# Recognition of a helical phasin domain by a minibinder

A phenylalanine near the start of the target chain offers a broad aromatic face, and side chains from a binder's second and third helices gather around it. The target is a phasin domain-containing protein from Alphaproteobacteria, and the binder is a three-helix miniprotein of 68 residues.

Target sequence: MNQQFEAVQKFGKDSFDATVKALDVASTGTKAIVVETADYAKKSFDQNAATFEKLAGAKSLDQAIQIQSDYFKSAYEGFVAHATKSRELYTKLVQDSFAPYGFLRSAAEAAVAPTKSAARAK

Starting binder: SPPSGKELILRFFYEEVIKPSFELMEFAEGGGLMRMALSVESKLNILLKVKEKTDDPEVLFRAIMAVL

This is the structural model for those sequences.
Amino acid sequence: MNQQFEAVQKFGKDSFDATVKALDVASTGTKAIVVETADYAKKSFDQNAATFEKLAGAKSLDQAIQIQSDYFKSAYEGFVAHATKSRELYTKLVQDSFAPYGFLRSAAEAAVAPTKSAARAK
Amino acid sequence: SPPSGKELILRFFYEEVIKPSFELMEFAEGGGLMRMALSVESKLNILLKVKEKTDDPEVLFRAIMAVL
């Protein structure tokens, strides 16, 4: 039947176009995560080097312990900020990668709509 | 002479914090993560090349399955 053959062709084309868009979005989103991770790694190393200089200049063990304690608190806060930003980027990546497949949701809703109309008629 | 407590803290910080964070920074800037991103782009380019040569839905579907 020509209409079913054309529907299969359209589904194949729509699926291909959606996959191309999804990969394009995934490439962009993955690069954003790479940039965020590289920025965090750079900032973290700079902070670590600065902390090492403070430790080398410490006049007592008590002062060195305090410097290290302050470092770990600050490093934890920096990690939490990075993890939060990374989760936001990952969530956006996942959502945007699936968005091109929205036609599948519309097709599923169309299949349900005739059933809903029949139920209402009863 | 035996190392002081401060010297132990300095050695610990250098070995366990400085060295690993430098290696992480080099990995990130050396392109390990970027190579993962470029793998996704390579898959996209494969699909675009297939589409350039055909509109046959079976071939396009097989191309999708081949890159996923």

That phenylalanine is target Phe16. The binder's first helix lies farther along the target, over Phe45, Phe52 and Leu55. Each step alters the reference, meaning the best design so far. Every structure and binding change here comes from computational prediction, not measurement.

## Glycine in place of Ile9

Glycine in place of binder Ile9 is predicted to diminish binding. The isoleucine, in the first helix, rests against target Leu55, Ala64 and Ile65, whereas the variant cannot be placed reliably. Glycine probably costs both nonpolar contact and helix stability.

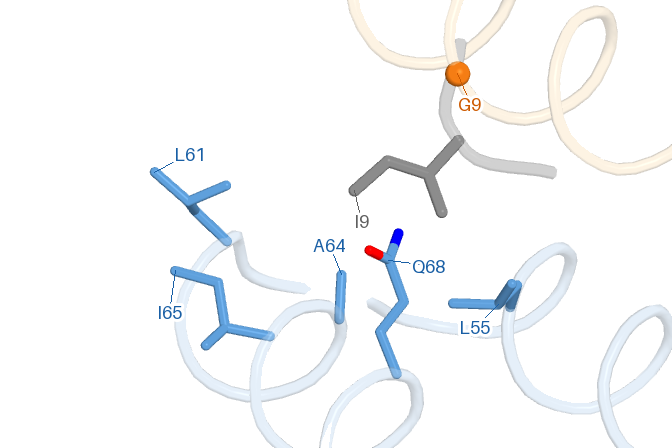
Glycine (orange) replaces binder Ile9 (gray) near target Leu55, Ala64 and Ile65 (blue). Dashes in these pictures mark polar contacts in a single prediction; the text counts only contacts that most of the models share.

## Glutamate in place of Met25

With glutamate in place of Met25, the binder is predicted to bind more weakly. This first-helix methionine covers target Ala41, Lys42 and Phe45. The variant's position is uncertain, but a carboxylate plausibly suits this largely nonpolar patch poorly, despite the lysine.

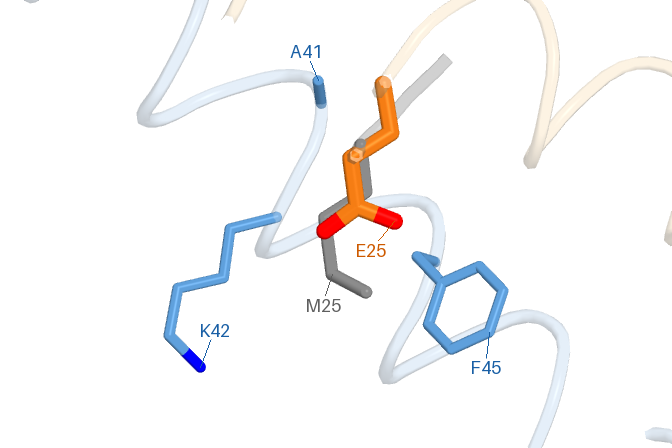
Glutamate replaces binder Met25 near target Ala41, Lys42 and Phe45.

## Tyrosine in place of Leu10

Tyrosine in place of binder Leu10 is predicted to be deleterious. The leucine nestles against target Phe52, Leu55 and Ala56, and no dependable arrangement emerges for its replacement. The large, rigid ring may not fit there.

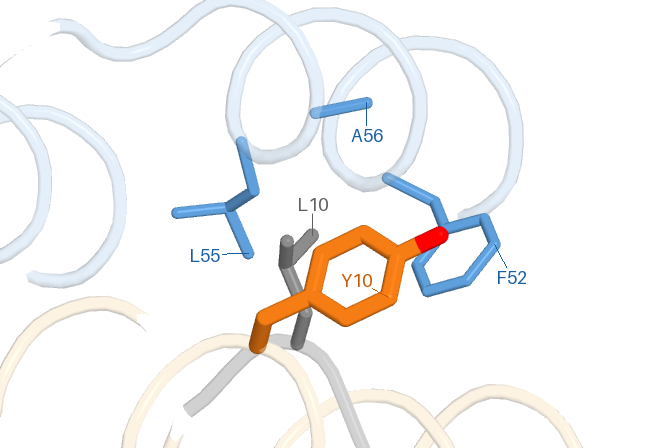
Tyrosine replaces binder Leu10 near target Phe52, Leu55 and Ala56.

## Leucine in place of Lys51

Leucine in place of Lys51, in the binder's second helix, is predicted to diminish binding. The lysine lies against target Phe16, while the variant's placement is unresolved. The contacts do not explain the loss, though lysine can offer its carbon chain to a ring while keeping its charge in water.

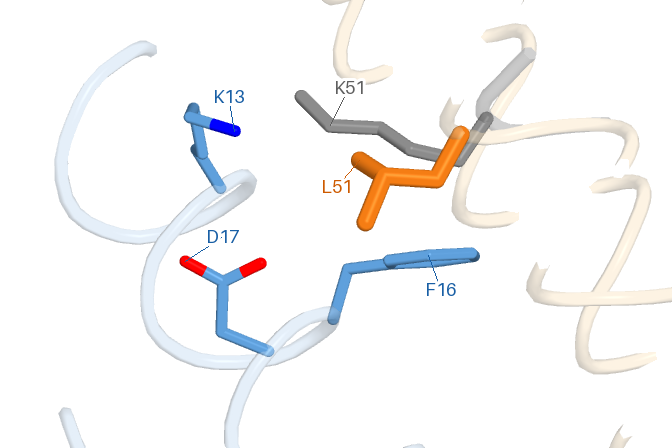
Leucine replaces binder Lys51 near target Lys13, Phe16 and Asp17.

## Threonine in place of Phe13

The binder is predicted to bind more weakly with threonine in place of Phe13. The ring reaches from the first helix to target Asn48, Thr51, Phe52, Leu55 and Tyr71. The variant yields no trustworthy complex, and threonine is probably too small to fill this space.

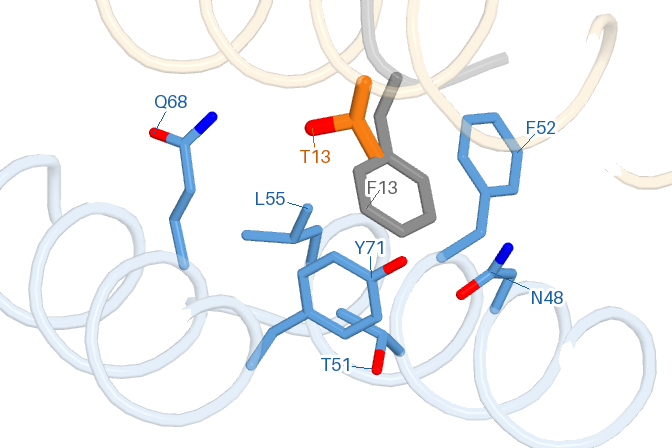
Threonine replaces binder Phe13 among target Asn48, Thr51, Phe52, Leu55 and Tyr71.

## Alanine in place of Met25

Alanine in place of binder Met25 is predicted to be deleterious. Methionine's contacts with target Ala41, Lys42 and Phe45 again give way to an uncertain model. Since alanine adds no charge, the patch seems to need more nonpolar bulk than a methyl group. The starting design remains the reference.

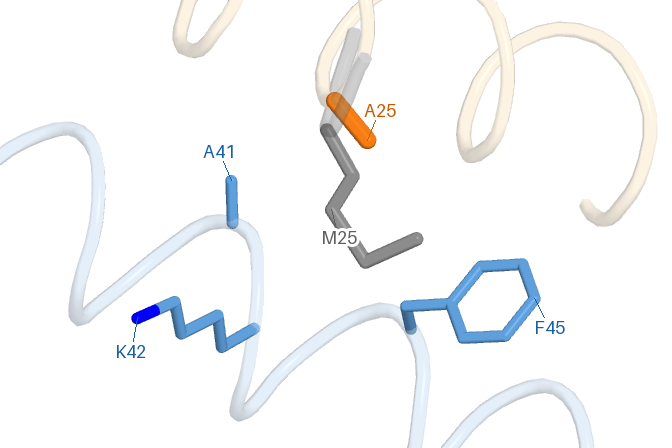
Alanine replaces binder Met25 near target Ala41, Lys42 and Phe45.

## Glutamine in place of Ile64

Glutamine in place of Ile64, in the binder's third helix, is predicted to boost binding greatly. Isoleucine touches target Ser15, Phe16 and Thr19 but cannot hydrogen-bond through its side chain. Glutamine stays against Phe16 and Thr19 and forms hydrogen bonds to Ser15 and Thr19, which likely explains the gain: an amide complements hydroxyl-bearing residues.

Elsewhere, binder Ser21, Pro57 and Phe61 gain contact with target Phe45, Lys13 and Phe11, respectively, while binder Lys6 loses some with target Ala58. This variant becomes the reference.

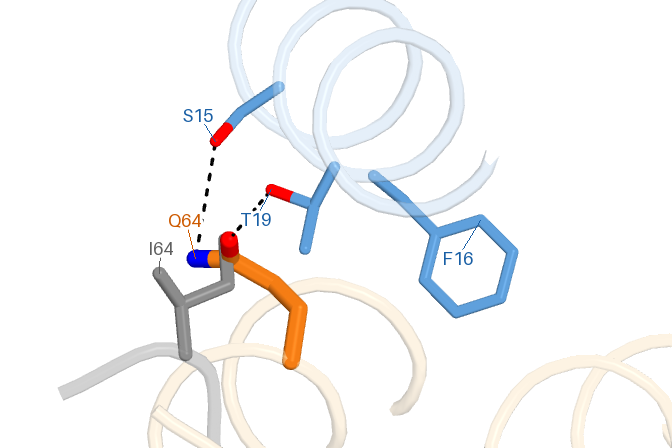
Glutamine replaces binder Ile64 beside target Ser15, Phe16 and Thr19.

## Alanine in place of Leu60

Alanine in place of binder Leu60 is predicted to diminish binding. Both side chains reach target Phe16, but with alanine, binder Pro57 loses target Lys13, and binder Phe61 loses target Phe11 and Gly12. Leucine's bulk may therefore seat the whole third helix.

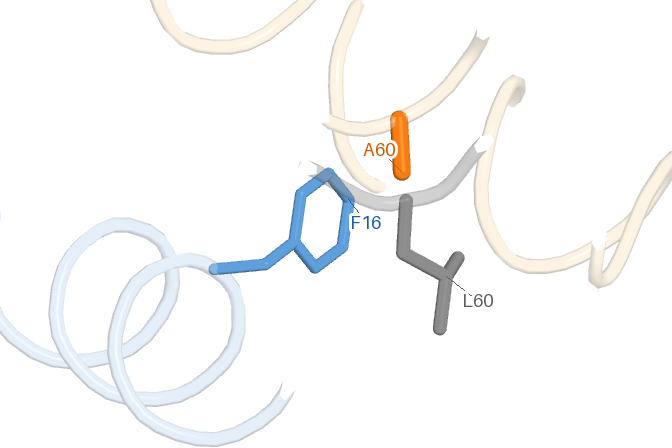
Alanine replaces binder Leu60 beside target Phe16.

## Phenylalanine in place of Met36

With phenylalanine in place of Met36, the binder is predicted to bind more tightly. The methionine, in the second helix, has no consistent target partner. The ring meets target Thr30, as binder Leu33 now does too, so it may help settle this end of the helix. The change joins Gln64 in the reference.

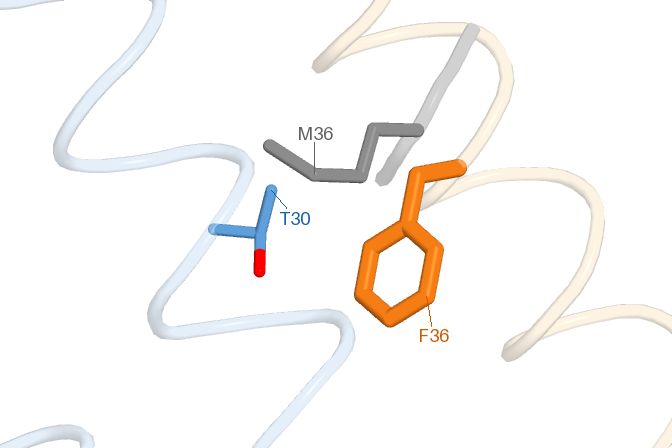
Phenylalanine replaces binder Met36 near target Thr30.

## Glutamine in place of Leu10, lysine in place of Leu38

Glutamine in place of binder Leu10, together with lysine in place of Leu38, is predicted to be neutral. Glutamine loses target Phe52 and Ala56 but keeps Leu55 and hydrogen-bonds to its backbone. Leu38 only grazes target Lys31, and its replacement finds no lasting partner.

Binder Lys6 also lets go of target Ala56, while binder Ile9 gains target Gln68. Gains and losses may cancel, though the changes cannot be judged separately. Neither is kept.

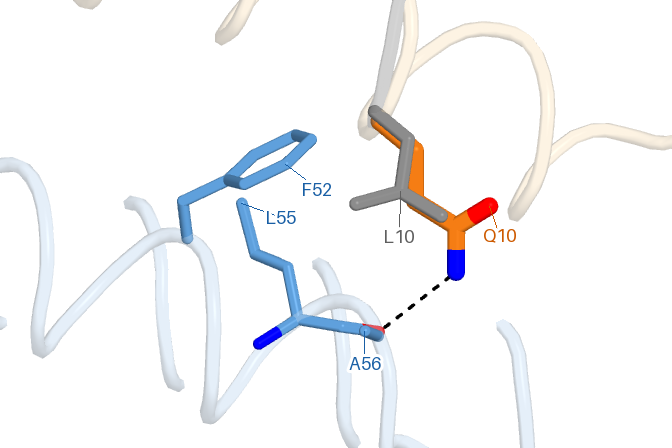
Glutamine replaces binder Leu10 near target Phe52, Leu55 and Ala56.

## Asparagine in place of Phe12

Asparagine in place of binder Phe12 is predicted to leave binding about the same. The ring merely brushes target Gln68 and Phe72, and asparagine makes no persistent contact. Unlike its neighbor Phe13, this aromatic residue appears peripheral. The reference stands.

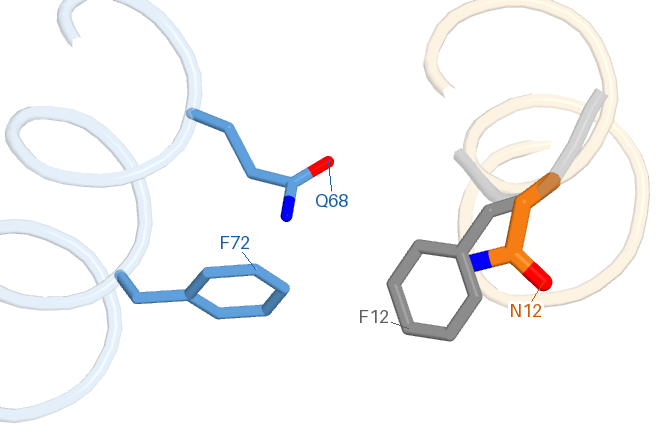
Asparagine replaces binder Phe12 near target Gln68 and Phe72.

## Valine in place of Leu24

Valine in place of binder Leu24 is predicted to be neutral. Leucine leans on target Tyr40 and Ala41, whereas the shorter valine only skims Ala41. Binder Met25 gains target Lys42, which may offset the loss. Leu24 stays in the reference.

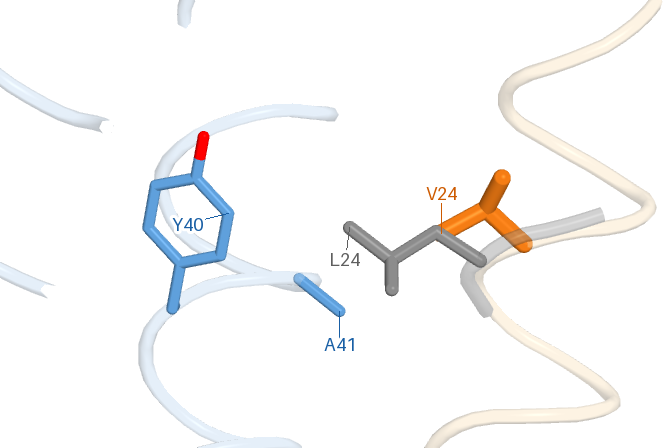
Valine replaces binder Leu24 near target Tyr40 and Ala41.

## Valine in place of Met25, leucine in place of Val40

Valine in place of binder Met25, combined with leucine in place of Val40, is predicted to be beneficial. Val25 preserves methionine's contacts with target Ala41 and Phe45. In the second helix, Leu40 keeps target Leu23 and Ser27 and adds Ala26.

Binder Lys43 also reaches target Leu23, and binder Gln64 fits more closely against target Ser15. Fuller nonpolar coverage may be responsible, but neither change can be credited alone. Both enter the reference.

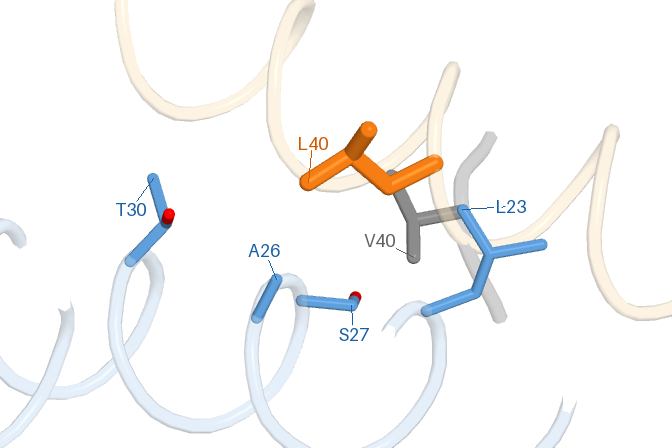
Leucine replaces binder Val40 near target Leu23, Ala26, Ser27 and Thr30.

## Serine in place of Ile18, leucine in place of Ala28

The binder is predicted to bind more weakly with serine in place of Ile18 and leucine in place of Ala28. Serine trades isoleucine's packing against target Asn48 and Phe52 for a hydrogen bond to Asn48. Alanine sits against target Thr37 and Ala38, but leucine holds no stable contact.

Binder Ile9, Val17 and Ser21 also lose contacts, suggesting that the first helix shifts. Either change could be the cause.

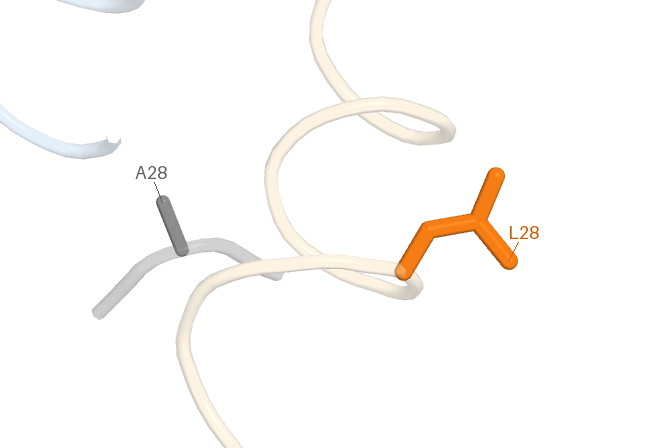
Leucine replaces binder Ala28, with the old binder overlaid on the new pose and no target residue near enough to draw.

## Phenylalanine in place of Leu40, lysine in place of Leu44

Phenylalanine in place of binder Leu40, paired with lysine in place of Leu44, is predicted to diminish binding. The ring keeps target Ala26 and Ser27 but loses Leu23. Lysine retains leucine's contacts with target Val20, Leu23 and Asp24, and adds a salt bridge to Asp24.

Binder Phe36 and Leu48 gain contacts, while Met34 and Phe61 lose some. The salt bridge may not repay a poorer fit or a partly buried charge, though the two effects are not separated.

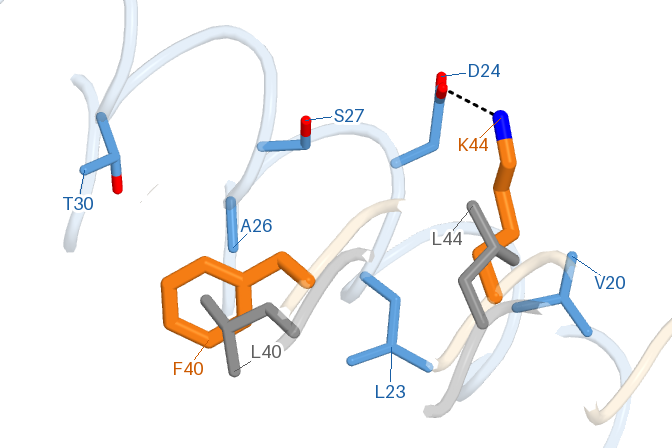
Phenylalanine and lysine replace binder Leu40 and Leu44 along target Val20, Leu23, Asp24, Ala26 and Ser27.

## Leucine in place of Val25

Leucine in place of binder Val25 is predicted to be neutral. It keeps target Ala41 and Phase45-side contact with Phe45 and adds Lys42, while binder Gln64 loosens against target Ser15. The position seems to accept several medium-sized nonpolar side chains. Valine is retained.

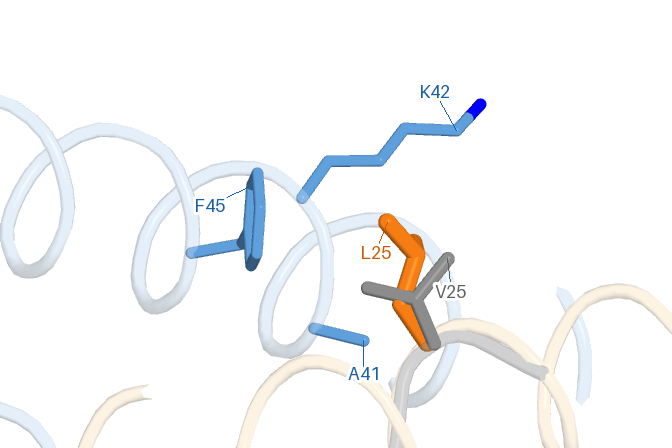
Leucine replaces binder Val25 near target Ala41, Lys42 and Phe45.

## The resulting design

The best design carries Val25, Phe36, Leu40 and Gln64. It is predicted to bind far more tightly than the starting binder, and its interface is modelled with confidence, although Phe36 no longer touches the target consistently.

Final binder: SPPSGKELILRFFYEEVIKPSFELVEFAEGGGLMRFALSLESKLNILLKVKEKTDDPEVLFRAQMAVL

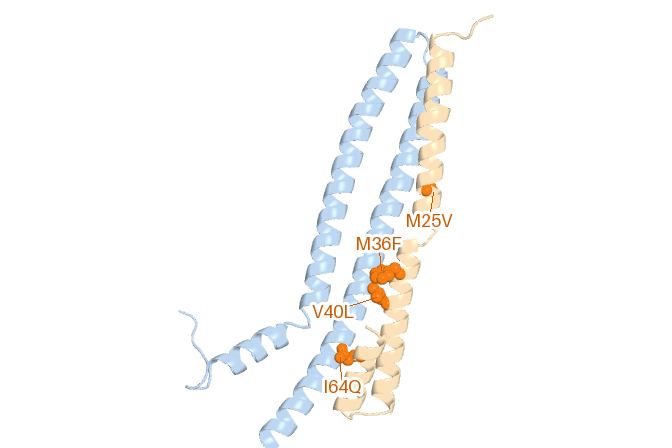
The final complex shows the target in pale blue, the binder in pale orange and the changed side chains as orange spheres.

## What the target asks of a binder

Along the binder's first helix, the predictions favor nonpolar coverage: isoleucine at position 9, leucine at 10 and a ring at 13 around target Leu55, with valine, leucine or methionine at 25 against target Phe45. Binder positions 12 and 24 appear more tolerant.

In the second helix, they favor phenylalanine at 36 and leucines at 40 and 44, the leucines facing target Leu23, although the evidence for those two comes from paired changes. Around target Phe16, they favor binder Lys51, Leu60 and especially Gln64, whose amide matches target Ser15 and Thr19.

The predictions disfavor shrinking the anchors at binder positions 9, 13 and 60, tyrosine at 10, leucine at 51, and glutamate or alanine at 25. They also caution against giving up a close nonpolar fit merely to add a hydrogen bond or salt bridge.